# Mutating a two-helix binder for serine O-acetyltransferase

An arginine stands out among the largely hydrophobic side chains on one helical face of serine O-acetyltransferase from Aliiroseovarius crassostreae. That face is the target of a 68-residue minibinder with two helices. No binding measurements enter this account, and every structure and outcome is a prediction.

Target sequence: MQKDPSLEGQPAFALVPHSPFIATLCYRIAHALWSDAKSGEHTRDAMAISHFARSLTGVEIHPAATIGKRFVLDHGTNTVIGATCEIGSDCYILNGVVLGARGIAGNDARKRHPTIGNRVQIGAFARVLGDVHIGDDCFICPWSLITRDVVPDTIVKPQIPTGSFSTHLNEAPSHVA

Starting binder: DEEKEKKKREELEKMFEELEELQDELDELVDEKKNNGDDDNDEIVEKIIKLAKKMFEMLMEMIELMAQ

Predicted structure:
Amino acid sequence: MQKDPSLEGQPAFALVPHSPFIATLCYRIAHALWSDAKSGEHTRDAMAISHFARSLTGVEIHPAATIGKRFVLDHGTNTVIGATCEIGSDCYILNGVVLGARGIAGNDARKRHPTIGNRVQIGAFARVLGDVHIGDDCFICPWSLITRDVVPDTIVKPQIPTGSFSTHLNEAPSHVA
Amino acid sequence: DEEKEKKKREELEKMFEELEELQDELDELVDEKKNNGDDDNDEIVEKIIKLAKKMFEMLMEMIELMAQ
């Protein structure tokens, strides 16, 4: 698609770090430190970096989550990725996305967050909840709510109620001619 | 002035590129650690910790530079 013309003469915008880059980088650093099972200090440092990233960027990615290569956050704000999430390579996730657990009972340390395949795009404010699997090459439209497995190559669309429309003119003035 | 902004932009670009390369290196070390098991990984863990600290310090420098 055509780039925004107001930015073509300003390459610094394309290269200047922004919140999604910071959030992703902090996650990679925190995840690397998380793998040190022998030291509570490194686990504590990983959580501290994750909290720093959330405070700065509004993106919450648990250090234990597993995310594949070439992961892209677009905007990112309010996206939450839980501790037992597994995300494949070449995924593209927008803002306000929740990859979270489902249920209120005993969701201890077990696998309770989604598994996302490769080349999946997840639109803004989508919710994928529970230990469900999203197959490769899926496109999750904005505002989708997903609580069951999705086979590969699927476009998921939300069930959003049609709005009702009224105008203030439905109370027609007494003198309309 | 414009010369200072150009140097700032060039410095940020360099740091961004370096962080991307270091991220790839960090990811490779994490994969290597997972493949080798915990007890034989003391050297790899030390490399991971050292690299992670370097990357975080560089990120903080980038943030400070952007704020100037």
């Amino acid at each position: 698609m055509q780039k925004d013309p107001s930015l073509e003469g300003q390459p610094a915008f394309a290269l200047v770090p922004h919140s999604p880059f910071i959030a992703t980088l902090c996650y990679r650093i925190a995840h690397a430190l998380w793998s040190d099972a022998k030291s509570g200090e490194h686990t504590r440092d990983a959580m501290a970096i994750s909290h720093f990233a959330r405070s700065l960027t509004g993106v919450e990615i648990h250090p234990a989550a597993t995310i594949g290569k070439r992961f892209v956050l677009d905007h990112g704000t309010n996206t939450v990725i839980g501790a037992t999430c597994e995300i494949g390579s070449d995924c593209y996730i927008l803002n306000g996305v929740v990859l979270g657990a489902r249920g209120i009972a005993g969701n201890d340390a077990r696998k309770r967050h989604p598994t996302i395949g490769n080349r999946v795009q997840i639109g803004a404010f989508a919710r994928v909840l529970g230990d469900v699997h999203i197959g490769d090459d899926c496109f999750i439209c904005p505002w989708s709510l997903i609580t069951r497995d999705v086979v590969p190559d699927t476009i998921v669309k939300p069930q959003i109620p049609t709005g009702s429309f009224s105008t203030h003119l439905n109370e027609a003035p007494s003198h309309v001619a | 002035d414009e010369e200072k902004e150009k140097k700032k932009r060039e410095e940020l670009e360099k740091m961004f590129e370096e962080l991307e390369e270091l991220q790839d290196e960090l990811d490779e070390l994490v994969d290597e650690k997972k493949n080798n098991g915990d007890d034989d990984n003391d050297e790899i863990v030390e490399k991971i910790i050292k690299l992670a600290k370097k990357m975080f310090e560089m990120l903080m420098e980038m943030i400070e530079l952007m704020a100037q």

Each design adds mutations to the incumbent, the best binder so far, and is compared with it. Mutations always belong to the binder.

## Q23L, D42R and I49L

Binder Q23 rests against target L25 and R28, binder D42 forms a salt bridge with target K38, and binder I49 touches target H42. Do these mutations make the predicted association less stable?

Yes, it becomes less stable, so the starting binder stays. The leucines keep target R28 and H42, but the contact from position 23 to target L25 goes, as does the salt bridge. Placing arginine near a lysine may contribute, since like charges repel.

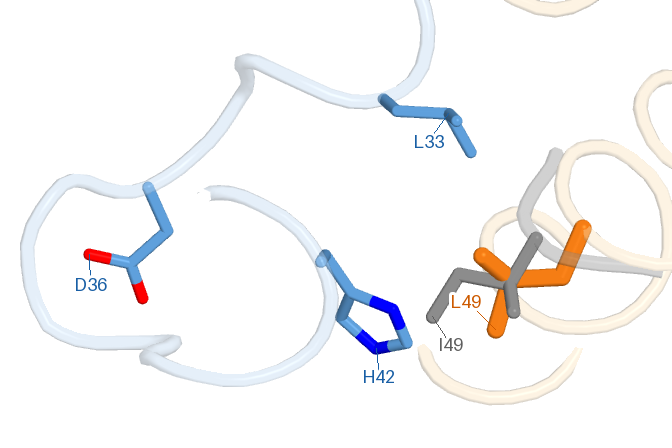
Binder I49L beside target L33, D36 and H42, with the old side chain gray, the new one orange and target residues blue. Dashes in these pictures mark polar contacts in a single prediction; the text goes by what most predictions agree on, which may be fewer bonds.

## L19G, D39L and M62L

Binder L19 meets target L25, binder M62 meets target P17, and the binder's loop residue D39 has no lasting partner. Does the set help, hurt or leave predicted binding alone?

It hurts badly. Binder L62 turns to target F21, while G19 and L39 hold nothing. Glycine is the likeliest culprit, because it removes a hydrophobic side chain and tends to loosen helices.

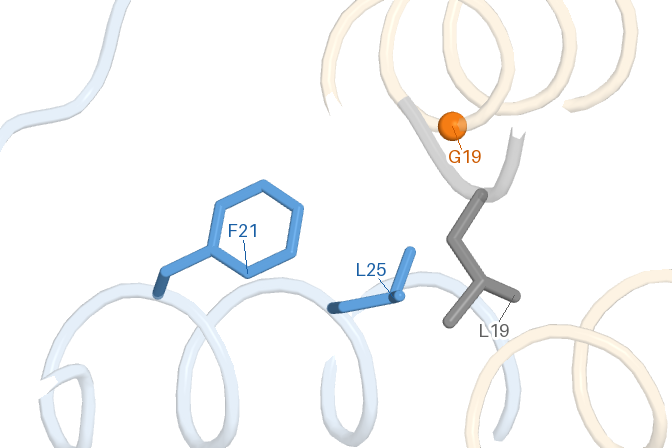
Binder L19G beside target F21 and L25.

## V30H and I49V

Binder V30 touches target A32, and binder I49 touches target H42. Does predicted binding go down after these mutations?

No, it stays about level, and the incumbent remains. The binder shifts, with its H30 hydrogen-bonding to target D36 and its V49 still reaching target H42. The salt bridge to target K38 and a hydrogen bond to the backbone of target S35 disappear, so gains and losses may cancel.

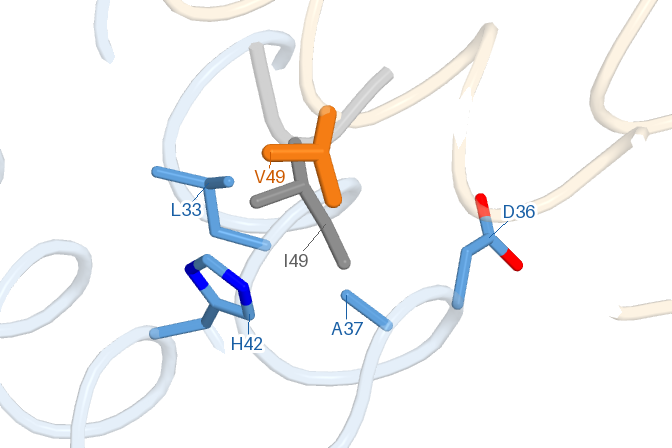
Binder I49V beside target L33, D36, A37 and H42.

## R9Y, V45I and L59P

Binder R9 has no regular contact, binder V45 leans on target D36, and binder L59 lies against target I22 and L25. Is the modelled association less stable with these replaced?

Yes, far less, and no reliable arrangement of the complex emerges. Proline lacks the backbone hydrogen a helix needs, so L59P probably distorts the second helix where it meets the target's hydrophobic face.

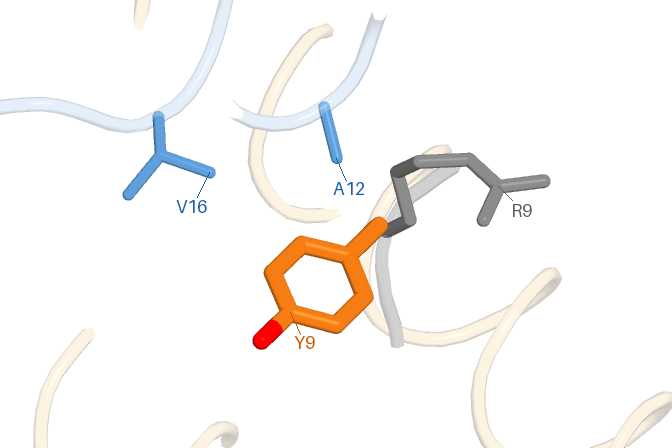
Binder R9Y, overlaid on the earlier design's pose, near target A12 and V16.

## K34E, I49R and F56L

Binder K34 grazes target H31, binder I49 meets target H42, and binder F56 spans target I29, I49 and F52. Would you rate these mutations helpful, harmful or neutral?

They are predicted to be very harmful. Binder E34 gains a salt bridge with target K69, but binder R49 finds no stable partner, and binder L56 keeps only target I49. The new charge pair apparently cannot repay the lost packing.

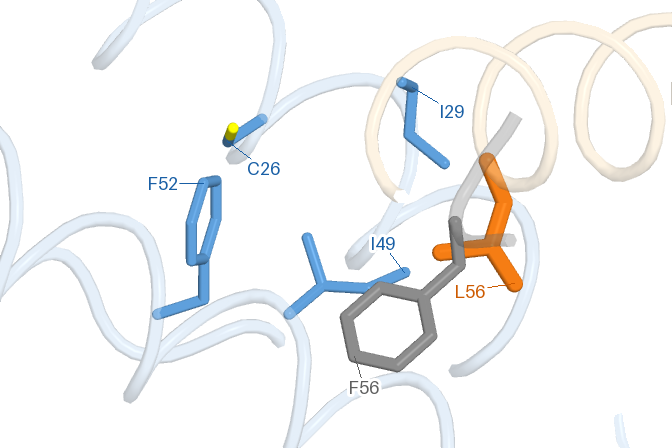
Binder F56L beside target C26, I29, I49 and F52.

## V45M and A67M

Binder V45 touches target D36, while binder A67 makes no lasting contact. Does predicted binding drop when both become methionine?

No, it rises, and this design becomes the incumbent. Binder M45 adds target L33 to its contact with D36, and binder M67 reaches target L15. Long, flexible side chains seem to find hydrophobic surface that short ones miss, though either mutation could carry the gain.

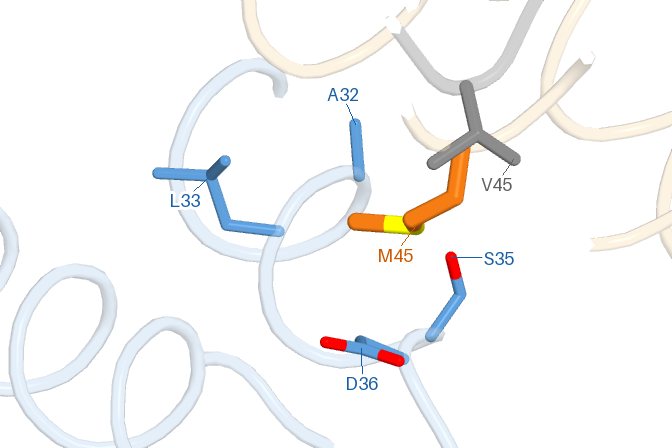
Binder V45M beside target A32, L33, S35 and D36.

## Q23E, A52L and M67F

Binder Q23 lies against target L25 and R28, binder A52 against target L33, and binder M67 against target L15. Do these mutations destabilize the predicted association?

Yes, severely, leaving no trustworthy placement for the binder. Alanine often fits where helices approach closely, so leucine at binder position 52 may push them apart. The other mutations cannot be cleared from this design alone.

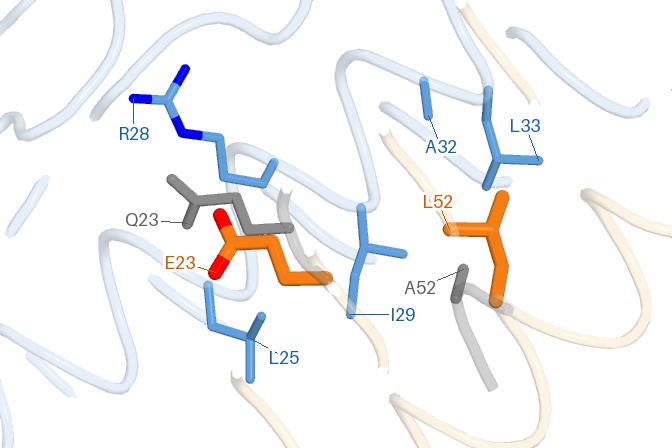
Binder A52L and Q23E beside target L25, R28, I29, A32 and L33.

## V30F and M66I

Binder V30 touches target A32, and binder M66 now sits against target L15 and H18. Is this pair a help, a hindrance or neither?

It helps predicted binding, and both mutations join the incumbent. Binder F30 covers target A32 and S35, while binder I66 adds target A14 to its neighbors. Some contacts elsewhere are traded, but broader coverage at both ends of the interface may explain the gain.

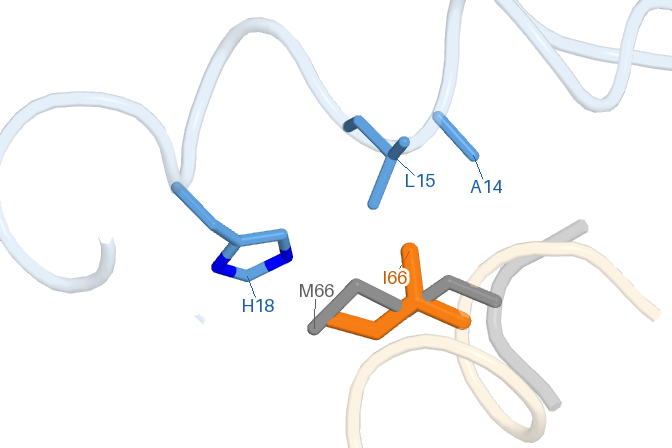
Binder M66I beside target A14, L15 and H18.

## A52S and L59I

In this incumbent, binder A52 only brushes target I29, A32 and L33, and binder L59 rests on target L25. Does predicted binding go down?

Yes, it does. Binder S52 touches target I29, and binder I59 reaches target L25 and C26, so their contacts do not explain the decline. A hydroxyl in hydrophobic surroundings may be costly, and both replacements favor helices less than the originals.

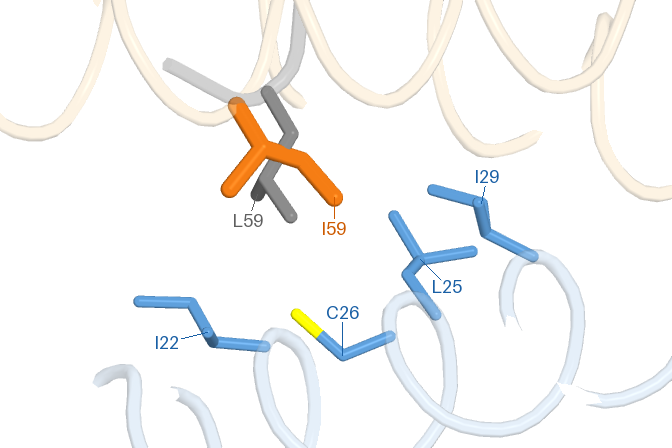
Binder L59I beside target I22, L25, C26 and I29.

## Q23E and E28D

Binder Q23 lies against target L25 and R28, while binder E28 has no regular partner. Does the modelled association lose stability?

No, stability is about the same, and neither mutation is kept. Binder E23 forms a salt bridge with target R28 but leaves target L25, and binder D28 stays unengaged. Exposed charge pairs often earn little because water already satisfies both partners.

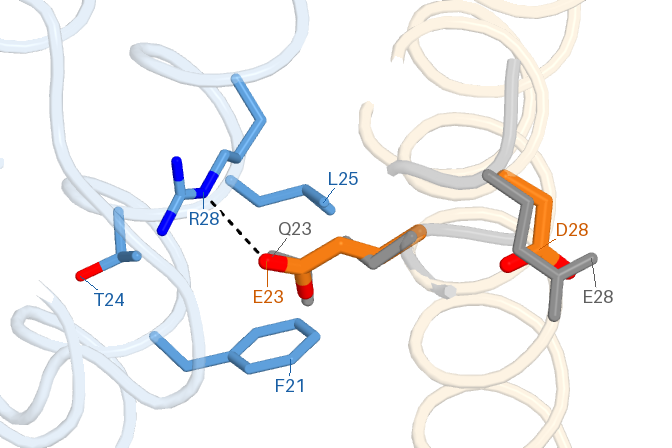
Binder Q23E and E28D with target F21, T24, L25 and R28.

## L26Y, M45I and I66F

Binder L26 touches target R28 and A32, binder M45 touches target S35 and D36, and binder I66 touches target A14, L15 and H18. Do the mutations help, hurt or make no difference?

They hurt predicted binding. Binder Y26 adds a hydrogen bond to the backbone of target R28, but binder I45 keeps only target D36. Binder F66 moves to target F13 and V16, and binder M67 loses target L15. Disturbed packing around that leucine may outweigh the new bond.

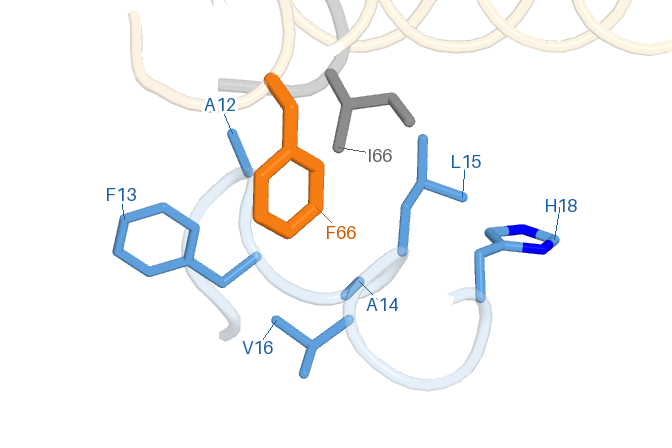
Binder I66F beside target A12, F13, A14, L15, V16 and H18.

## E20S and Q23E

Binder E20 skims target F21, and binder Q23 meets target L25 and R28. Does predicted binding fall with this pairing?

No, it stays level, so the incumbent stands. Binder S20 still only skims target F21, while binder E23 bridges to target R28 and retains L25. Again, the salt bridge seems to add little.

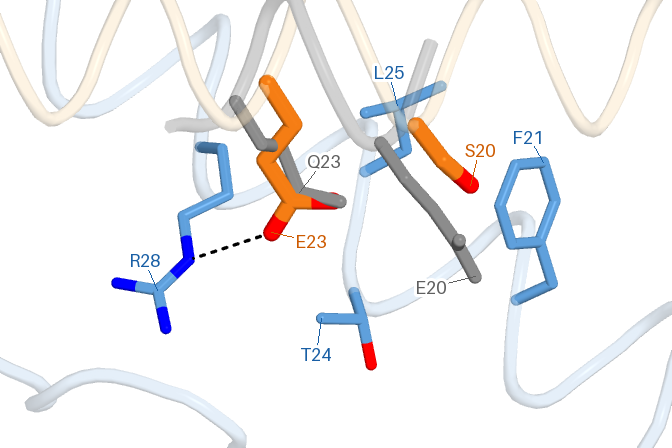
Binder Q23E and E20S beside target F21, T24, L25 and R28.

## F16W and L26F

Binder F16 rests against target H18 and F21, and binder L26 against target R28 and A32. Do larger aromatic residues make the predicted association less stable?

Yes, much less. Binder W16 trades target H18 for P17, and binder F26 keeps the leucine's partners. The whole binder shifts, losing contacts between its F30 and target S35 and between its I48 and target A32. The added bulk may prevent it from seating as before.

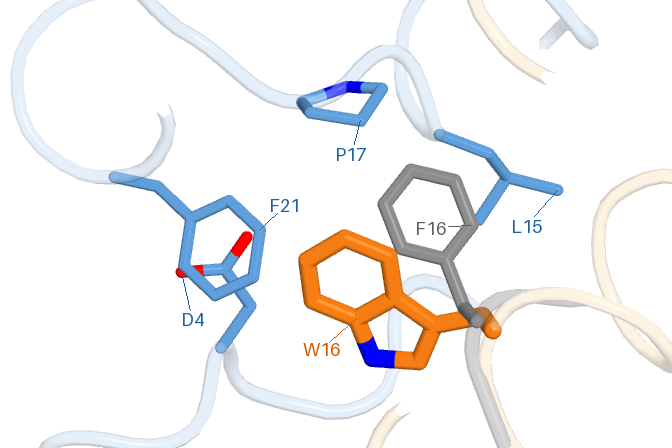
Binder F16W beside target D4, L15, P17 and F21, with the old binder overlaid on the new pose.

## L12Y, L26N and F30I

Binder L12 has no lasting contact, binder L26 meets target R28 and A32, and binder F30 covers target A32 and S35. Is the predicted effect helpful, harmful or neutral?

It is strongly harmful. Binder Y12 hydrogen-bonds to target H18, but binder I66 loses that histidine. Binder N26 hardly reaches the leucine's partners, and binder I30 disengages. Weaker packing around target A32 is a plausible cause.

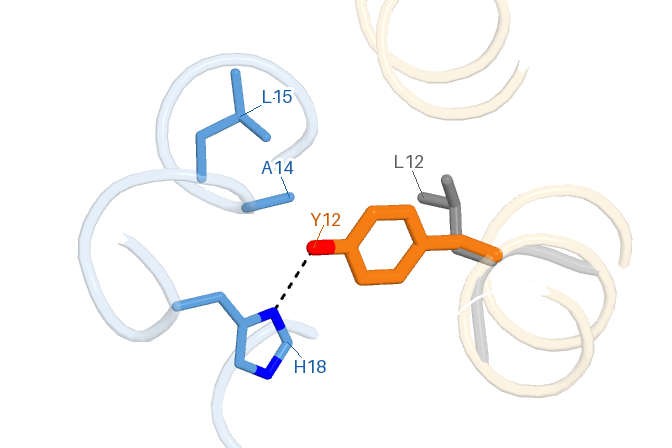
Binder L12Y beside target A14, L15 and H18, with the old binder overlaid on the new pose.

## F30Y, I49W and A52L

Binder F30 covers target A32 and S35, binder I49 touches target L33, D36 and H42, and binder A52 grazes target I29, A32 and L33. Does enlarging them lower predicted binding?

Yes, sharply, and no dependable complex is modelled. Binder positions 49 and 52 lie about one helical turn apart, so tryptophan and leucine together probably crowd the surface around target L33.

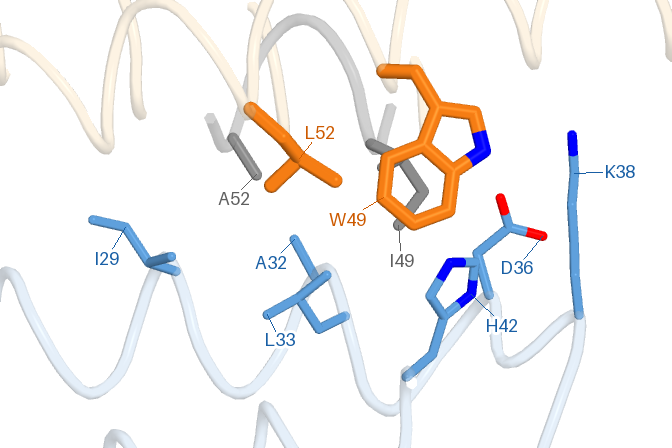
Binder I49W and A52L beside target I29, A32, L33, D36, K38 and H42.

## F16M, Q23E and D27G

Binder F16 touches target H18 and F21, binder Q23 touches target L25 and R28, and binder D27 touches target K69. Does the predicted association become less stable?

No, it becomes more stable, and all three mutations enter the incumbent. Binder M16 and E23 keep their predecessors' partners, with E23 also bridging to target R28. Binder G27 scarcely meets target K69, and binder A52 settles against target I29. Since Q23E brought no gain in earlier pairings, the flexible methionine or the glycine may allow a closer fit, though neither is tested alone.

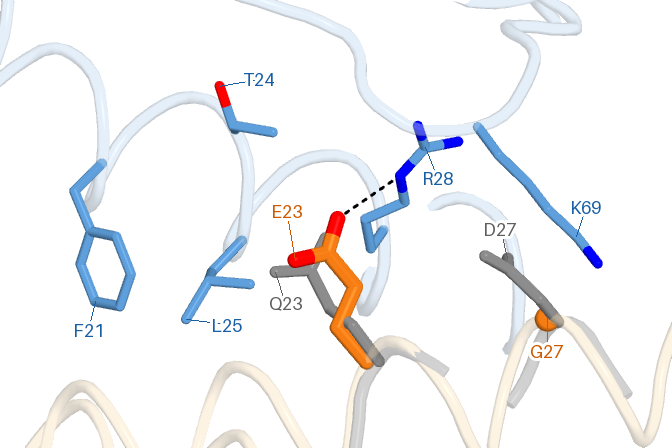
Binder Q23E and D27G with target F21, T24, L25, R28 and K69.

## A52F and M60A

Binder A52 sits against target I29, and binder M60 against target F52. Does this redistribution of bulk help, hurt or change nothing?

It hurts predicted binding greatly, and the binder has no convincing placement. Every design that puts a large hydrophobic residue at binder position 52 behaves this way, suggesting a tight space. Shortening binder M60 may add to the damage.

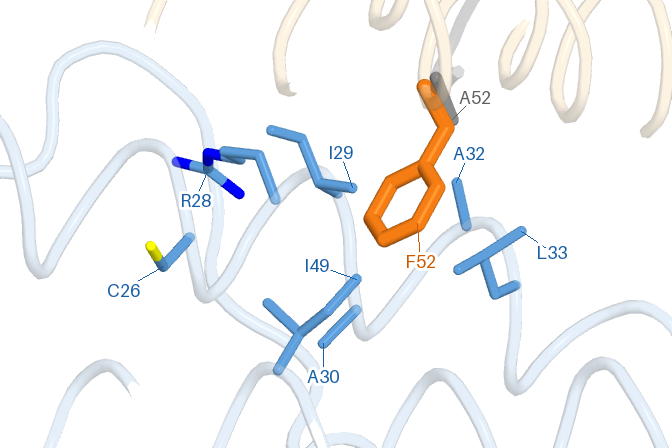
Binder A52F, overlaid on the earlier design's pose, near target C26, I29, A32 and L33.

## E23R and F30E

Binder E23 touches target L25 and forms a salt bridge with target R28, while binder F30 covers target H31, A32 and S35. Does predicted binding go down after these mutations?

No, it stays about level, and the incumbent is retained. Binder R23 and E30 make only glancing contacts, and the salt bridge is gone. Small rearrangements elsewhere do not clearly explain this tolerance, but neither original side chain appears essential here.

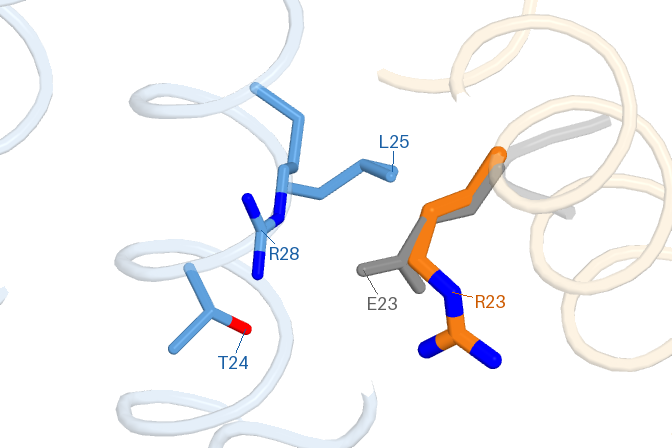
Binder E23R beside target T24, L25 and R28.

## What the target asks of a binder

The best design carries F16M, Q23E, D27G, V30F, V45M, M66I and A67M. It is predicted to bind far better than the starting binder, with a confidently modelled interface.

Final binder: DEEKEKKKREELEKMMEELEELEDELGELFDEKKNNGDDDNDEIMEKIIKLAKKMFEMLMEMIELIMQ

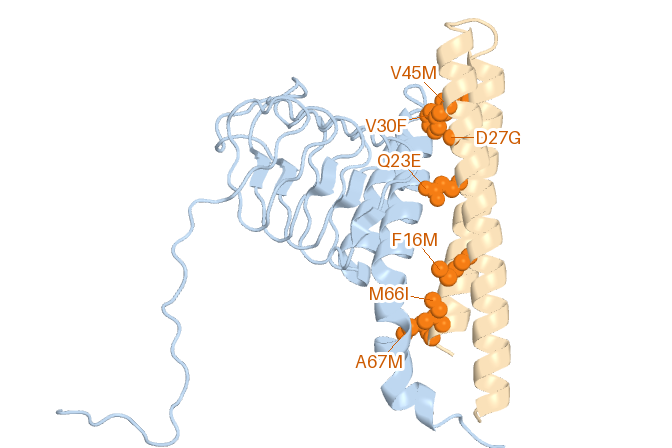
The final complex, with the target pale blue, the binder pale orange and side chains that differ from the start as orange spheres.

The predictions favor a continuous hydrophobic face, although grouped mutations leave each position's share uncertain. At its center, binder L19 and L59 meet target L25, binder M55 and F56 cover target I29, and binder M60 and I63 reach target F52. Binder position 52 appears to need a residue as small as alanine.

Around that center, the predictions favor fitted aliphatic side chains: binder M16 against target H18 and F21, binder L26 against target R28 and A32, and binder I66 and M67 around target L15. Near target D36, they favor methionine at binder position 45 and isoleucine at 49, where valine is also tolerated.

Binder positions 23 and 30 accept varied chemistry. Acidic binder residues 23, 31 and 42 pair with target R28, K69 and K38, but added salt bridges and hydrogen bonds are not predicted to rescue lost packing. The predictions argue against proline or glycine in place of the central leucines, and against extra bulk at binder positions 16, 26, 49, 66 and especially 52.